# Substitutions in a minibinder against a Chloroflexota NUDIX protein

The target was a NUDIX domain-containing protein from Chloroflexota: MTMTNPYGVDPSRFTLIPRVLVIATREEEVLLLRRAEHKRLWPGLYNAPGGHVERGETPVEAAVRELAEETGLRASRLELRGLLIGDAVGELPGVILFIYHAQVSGELHARNPEGVPHWIPRAQLPHIPTLPDLPLILRHVLDQSAFFTLYKTPRADGSEDVRIIMDDEKSLLNLDV

The starting design was a 73-residue minibinder: MKTAEELSKMSADELREAIRQLKRDIREEHGDEEWEKYGPSRLVIKALAESDDLAAIRAAYRLAVFMELYYMG

Structure prediction before any mutation:
């Protein structure tokens, strides 16, 4: 269909679906959403607020919207801390995840039946079940200040190769490009 | 969801059953209309799961998880 390619985009190019992830903090607590125990997929699994960047929306706008929709909270400070690229298989699209750190205010709303928001003390983070990438993301957002990028590649043995580059002088000097 | 260690210990039949169960759970949670949007991904998952190569079958499971986590919702 001629209307699907007005700019002559090469469909074989590496294509990424944009998403946001919001690490919302207050003092020594992190806001996570716990999937209900009755869900078929990943019951009891913790995730951070997030979702797709919609057409017509910037990643910042998506981050603010997802935070409000899922938790009722407002960001008093919002910073883009990093990116995660999740590569897929073959010609399939990957994902680019815009990772924000938000300092937040307001009262949690119990309006999201898909995931209940909880304030989690940082000391408890190693003891809760989360999405596979979340512990690494939390460490870089909470314990470091440099902008970071993650590249995730599936391996044949069912594991993933994870490459991380931080936007600091040491890391940049070690790149051989 | 199954870890890389768990996947490494599973037989081909166990892996294929886990993939079938995951597909059913995805369809129940997201609906048939959402599931139908991802034809290319579904075809790749099927091809990998039908392989005689355990690594390919494990990749099918991981791709199904990837599809749910990142393409859907």
């Amino acid at each position: 269909m001629t209307m699907t390619n007005p700019y002559g985009v090469d469909p074989s190019r590496f294509t990424l679906i944009p998403r946001v992830l919001v690490i919302a903090t207050r003092e020594e607590e992190v806001l996570l959403l716990r999937r209900a125990e009755h869900k078929r997929l990943w019951p009891g699994l913790y995730n951070a607020p997030g979702g797709h960047v919609e057409r017509g929306e910037t990643p910042v706008e998506a981050a603010v919207r997802e935070l409000a929709e899922e938790t009722g909270l407002r960001a008093s400070r919002l910073e883009l801390r990093g990116l995660l690229i999740g590569d897929a298989v073959g010609e399939l699209p990957g994902v680019i995840l815009f990772i924000y750190h938000a300092q937040v205010s307001g009262e949690l709303h119990a309006r999201n039946p898909e995931g209940v928001p909880h304030w989690i003390p940082r000391a408890q983070l190693p003891h809760i079940p989360t999405l596979p990438d979340l512990p690494l993301i939390l460490r870089h957002v909470l314990d470091q200040s440099a902008f970071f990028t993650l590249y995730k590649t599936p391996r044949a043995d069912g594991s993933e190769d994870v490459r991380i580059i931080m936007d600091d002088e040491k890391s940049l000097l070690n790149l051989d490009v | 969801m199954k870890t890389a260690e768990e996947l490494s210990k599973m037989s081909a039949d166990e892996l294929r059953e886990a993939i079938r169960q995951l597909k059913r759970d995805i369809r129940e949670e997201h609906g048939d209309e959402e599931w139908e949007k991802y034809g290319p991904s579904r075809l790749v998952i099927k091809a990998l799961a039908e392989s005689d190569d355990l690594a390919a079958i494990r990749a099918a499971y991981r791709l199904a998880v990837f599809m749910e986590l990142y393409y859907m919702g």

The site consisted mainly of strands and loops. Binder helix 2 lay against the target loop from K39 to W42, and the binder's N-terminus touched target W42 and P132. Helix 4 ran from the target's A156–E160 segment, across the residues between G86 and V95, to R19, H52 and D133. Helix 3 met the target at L92.

All structures and binding outcomes were computed predictions, not measurements. Each mutant was made from, and compared with, the best design up to that point, called the working design.

## The two ends of helix 4 and the N-terminus

The A55I mutant, altered early in helix 4, was examined for binding, and the predicted result was a loss relative to the working design. Alanine had rested against target A156. Isoleucine touched both A156 and D157, but binder R58 lost its packing and backbone hydrogen bond with D157, and binder A4 left target S159. The branched side chain may have displaced R58 from this loop, a cost that a new contact between binder Y71 and target V95 did not appear to offset. A55 was retained.

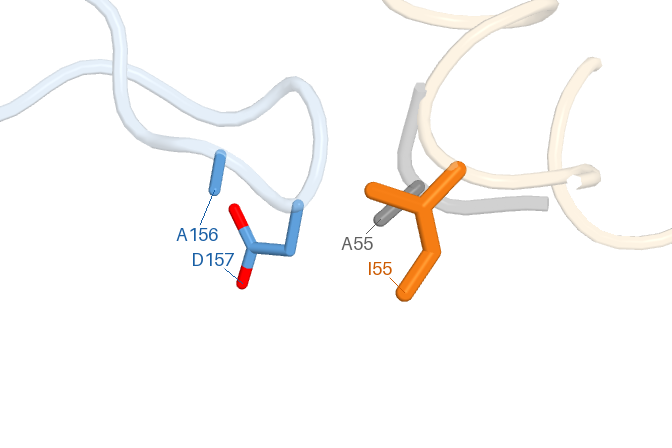
A55I beside target A156 and D157, with the old side chain in gray, the new one in orange and target residues in blue. Dashes in these pictures mark polar contacts in a single prediction; some don't hold up in repeat predictions, and the text doesn't count them.

At the other end of the helix, Y71R greatly reduced predicted binding. The tyrosine had packed against target I17 and P93 and hydrogen-bonded to the P93 backbone, while its own backbone bonded to target H52. The mutant could not be placed reliably on the target, so its contacts were unknown. A flexible, charged arginine was probably a poor replacement for an aromatic ring beside two nonpolar residues, and Y71 was kept.

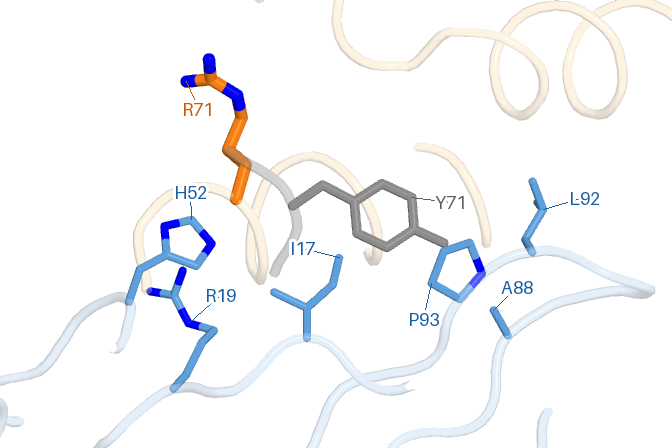
Y71R laid onto the earlier design's pose, among target I17, R19, H52, A88, L92 and P93.

As a result of Y70G, one position earlier, much of the predicted affinity was lost. Y70 had lain against target R19 and V95, with a hydrogen bond to D133 and bonds from its backbone to R19 and H52. No dependable arrangement of the mutant complex emerged. Glycine removed both ring and hydroxyl and may also have loosened the end of the helix, so the substitution's cost could have had several sources. It was not adopted.

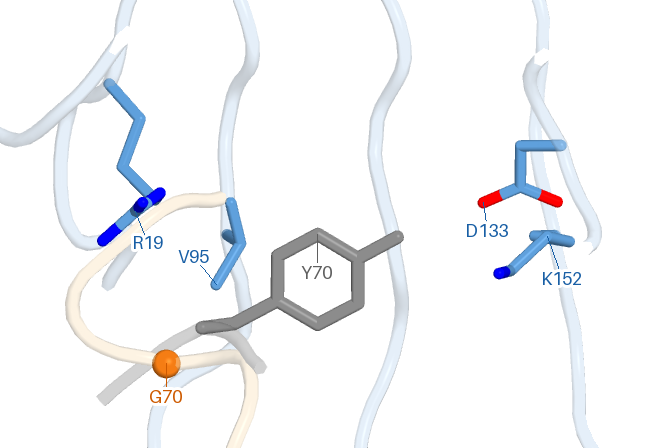
Y70G superimposed on the earlier design's pose, with target R19, V95, D133 and K152.

For M1T, in the N-terminal loop, the binding prediction showed a loss against the working design. Methionine had reached target W42 and P132, whereas the placement with threonine was too uncertain to assign contacts. A short, polar side chain would plausibly cover those two rings less well than a long, nonpolar one. M1 stayed.

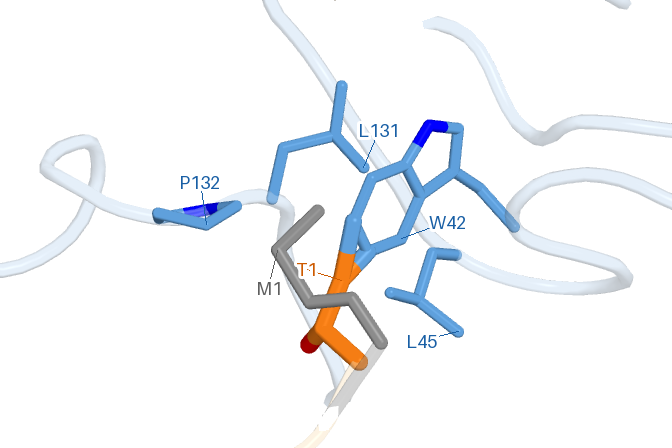
M1T near target W42, L45, L131 and P132.

## The middle of helix 4, helix 3 and the C-terminal loop

In this binder, R62T in helix 4 did not appreciably alter predicted binding. Threonine kept the arginine's packing and backbone hydrogen bond with target G158 but gave up the salt bridge to E160. Elsewhere, binder Y70 gained a hydrogen bond to target K152, and binder F66 lost contact with target G94. Either the salt bridge contributed little or the new bond made up for it. The working design kept R62.

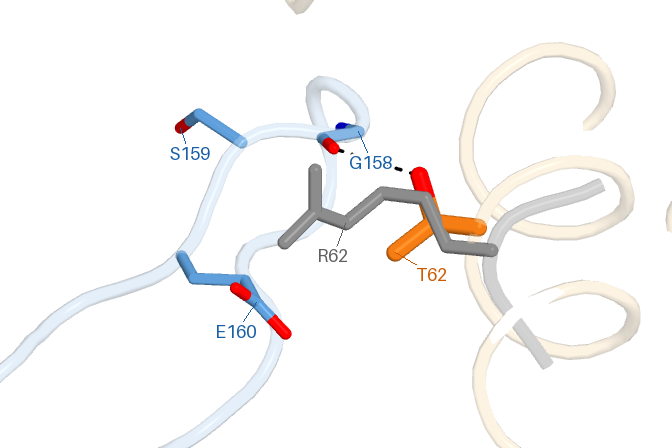
R62T alongside target G158, S159 and E160.

With S41V in helix 3, predicted affinity toward the target was gained. Serine had only grazed target L92, and valine made no persistent contact with the target. Binder V44 also lost its packing against target L92, as did binder L69 against target L131, so the contacts did not explain the improvement. An effect on the binder's internal packing was possible but unconfirmed. This mutant became the working design.

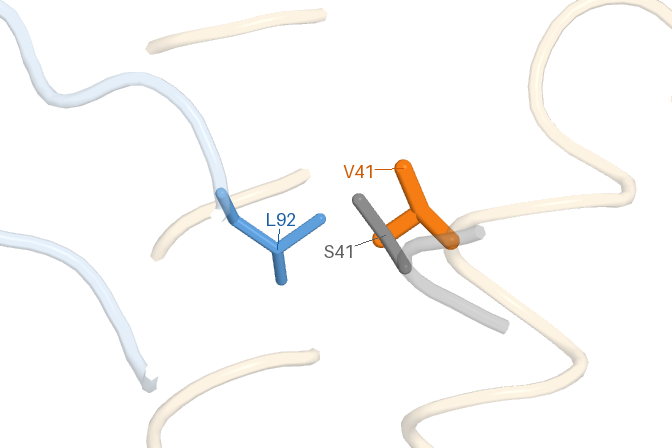
S41V shown with target L92.

The M72F mutant, altered in the C-terminal loop, fell below the working design in computed binding. Methionine had made only glancing contact with target R19 and H52. Phenylalanine formed a hydrogen bond to R19 through its backbone, with no packing gained for the ring. Binder E29 added a salt bridge to target K39, and binder V41 and V44 settled against target L92. However, target W42 lost both its contact with binder L22 and its hydrogen bond from binder E68, which may have outweighed those additions. M72 was retained.

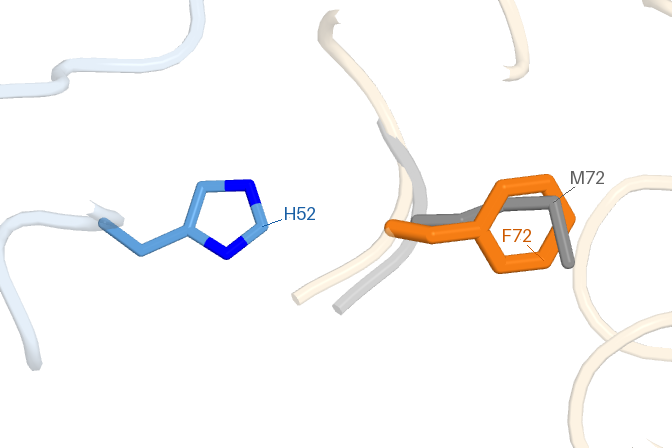
M72F next to target H52.

## Contacts with the target's R40–L41 and G86–V95 regions

In helix 2, E28I left predicted binding about the same. In the working design, the glutamate both packed against target R40 and formed a salt bridge with it, and isoleucine preserved only the packing. The charge pair therefore seemed dispensable, as is common when water competes for the charged groups. The substitution was not carried forward.

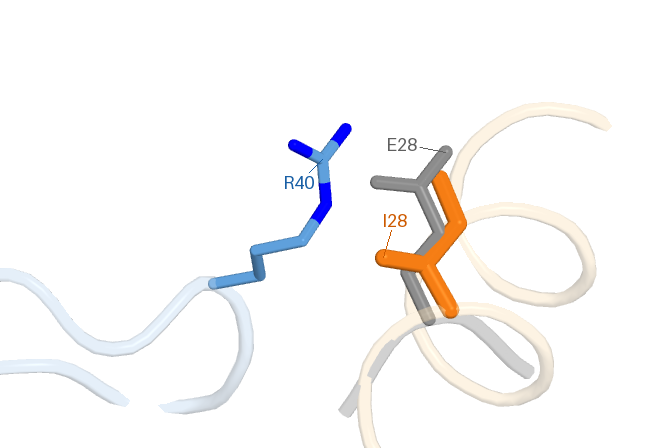
E28I beside target R40.

Replacing the helix 4 phenylalanine in F66M cost the binder predicted affinity. The ring had spread over target G86, D87, A88, G94 and V95, but methionine touched only A88. Binder L69 regained its contact with target L131 without rescuing the result. Glycine and alanine leave the backbone accessible, and a broad, flat ring probably covered this surface better than a narrow, flexible chain. F66 remained in place.

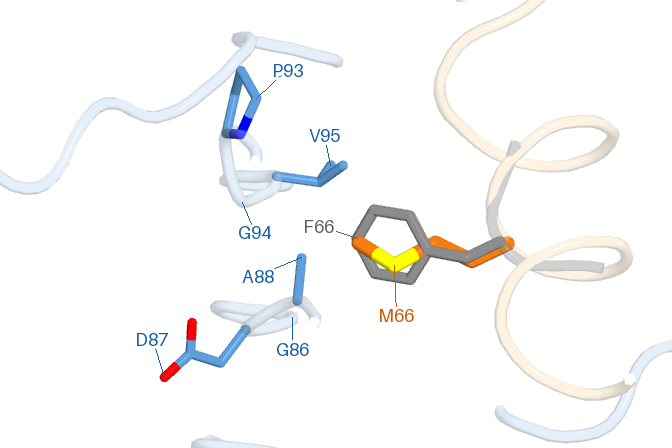
F66M against target G86, D87, A88, P93, G94 and V95.

When V44I in helix 3 was examined, the prediction was parity with the working design. The longer isoleucine turned a marginal contact with target L92 into packing. At the same time, binder E29 lost its hydrogen bond to the target L41 backbone, and binder L63 lost contact with target V89. These changes may have balanced out, and V44 was kept.

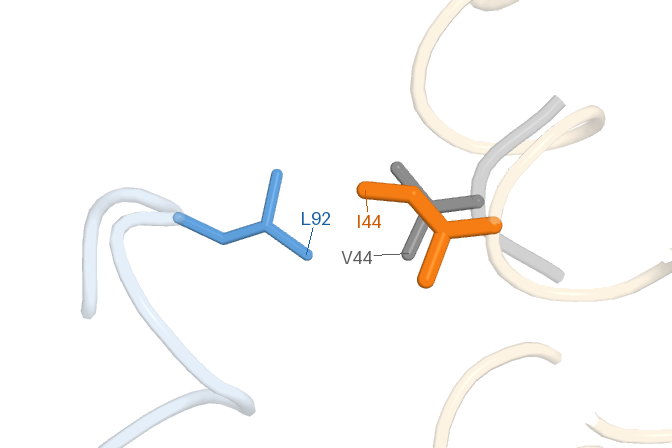
V44I next to target L92.

The helix 2 substitution H30Y made no clear difference to modelled binding. Histidine and tyrosine each only brushed target L41, and the sole addition was a hydrogen bond from the backbone of binder G73 to target R19. The position appeared too peripheral for a larger ring to bury more surface. The working design was unchanged.

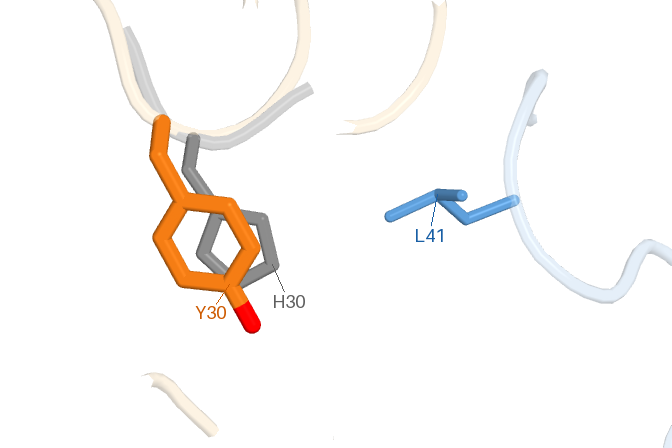
H30Y near target L41.

## Helix 4 along target P154–S159 and W42

As a result of A59Q in helix 4, the expected affinity rose. Alanine had made no lasting target contact, whereas glutamine hydrogen-bonded to the backbone of target R155. Binder V44 and Y70 gained packing against target L92 and L97, respectively, while binder A4 lost target S159. The gain plausibly came from an amide long enough to reach the target backbone, perhaps helped by the added packing. A59Q joined S41V in the working design.

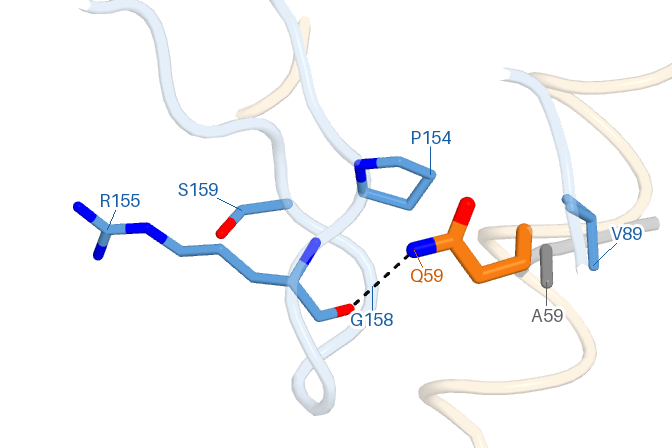
A59Q among target V89, P154, R155, G158 and S159.

Farther along helix 4, V65L was assessed for binding and came out level with the working design in the prediction. Both side chains packed against target W42, and binder R58 gained a contact with target G158. The tryptophan seemed to accept either aliphatic residue, with no evident benefit from the larger one. V65 was retained.

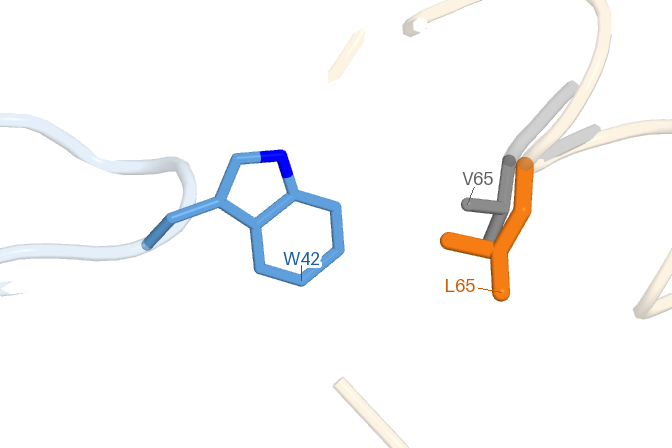
V65L against target W42.

Back at position 59, Q59F reduced predicted binding. Phenylalanine packed against target V89 and P154, but the hydrogen bond to the R155 backbone disappeared. Binder L63 lost target V89, and binder Y70 lost target L97. Binder A55 shifted from target D157 to A156, while binder A4 and R58 picked up target S159 and D157, respectively. Because glutamine had outperformed both a small and a large nonpolar residue, hydrogen bonding appeared to matter more here than bulk. The ring may also have competed with L63 for target V89. Q59 was kept.

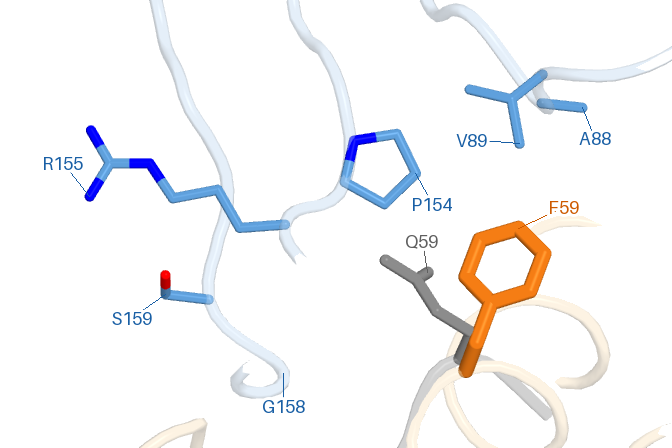
Q59F with target A88, V89, P154, R155, G158 and S159.

## Helix 3 and the target's R19–D133 patch

Predicted affinity increased as a result of P40D in helix 3. Neither proline nor aspartate held a steady contact with the target. The only new contact, between binder R58 and target G158, had also appeared in V65L without benefit, so the contacts offered little explanation. Aspartate may have acted through the local helix conformation or through its negative charge. P40D was added to the working design.

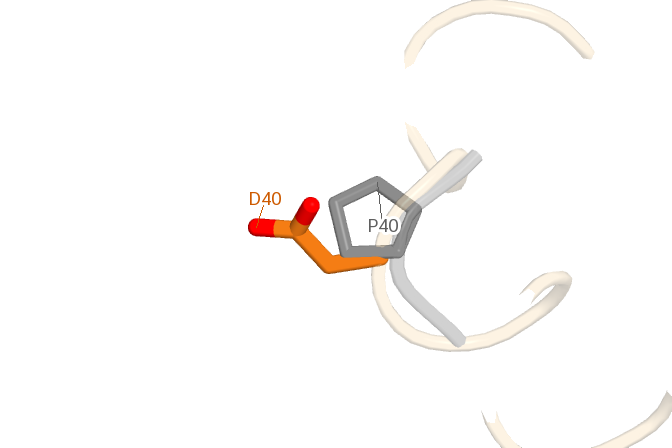
P40D in the binder, with no target residue close enough to be drawn.

The Y70S mutant in helix 4 was examined for binding, and the computed result was a large loss relative to the working design. There, the tyrosine had packed against target R19, V95 and L97 and hydrogen-bonded to D133, with its backbone bonded to R19. The mutant gave no trustworthy binding geometry. Serine retained a hydroxyl but was probably too short to reach D133 or fill the space left by the ring. Together with Y70G, this suggested that the loss of the tyrosine side chain mattered more than glycine's flexibility. Y70 was retained.

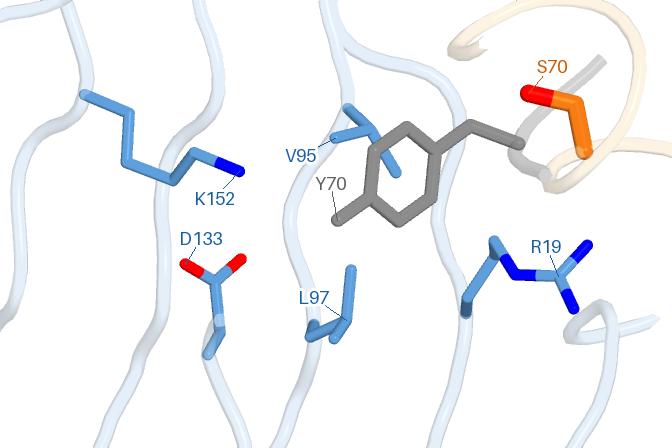
Y70S overlaid on the earlier design's pose, with target R19, V95, L97, D133 and K152.

## The whole interface

The best design overall carried P40D, S41V and A59Q: MKTAEELSKMSADELREAIRQLKRDIREEHGDEEWEKYGDVRLVIKALAESDDLAAIRQAYRLAVFMELYYMG

It was predicted to bind far better than the starting design, and its interface was modelled with confidence. Binder Q59 hydrogen-bonded to the backbones of target R155, G158 and S159. Binder R62 kept its salt bridge to target E160, and now also touched P154 and bonded to the backbones of D87 and A88.

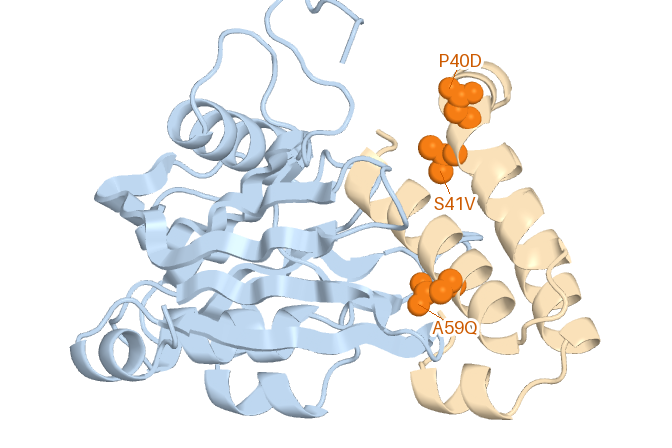
The final complex, with the target in pale blue, the binder in pale orange and the side chains introduced by P40D, S41V and A59Q as orange spheres.

Against this target, the predictions favored a binder anchored by aromatic residues on helix 4. Tyrosine suited position 70, where it combined packing against target R19, V95 and L97 with a hydrogen bond to D133, and position 71, where it met target I17 and P93. Phenylalanine was preferred at 66 over the target's glycine-containing surface, methionine at 1 beside target W42 and P132, and a long, hydrogen-bonding glutamine at 59 facing the target backbone. Aspartate at 40 and valine at 41 were also favored, although neither steadily touched the target.

Binder positions 28, 30, 44, 62 and 65 each tolerated the one substitution tried, even where it removed a salt bridge. The predictions disfavored the bulkier hydrophobic residues tried at 55, 59 and 72, where new contacts came at the expense of existing ones, as well as threonine at 1 and methionine at 66. They weighed most heavily against giving up the tyrosines at 70 and 71.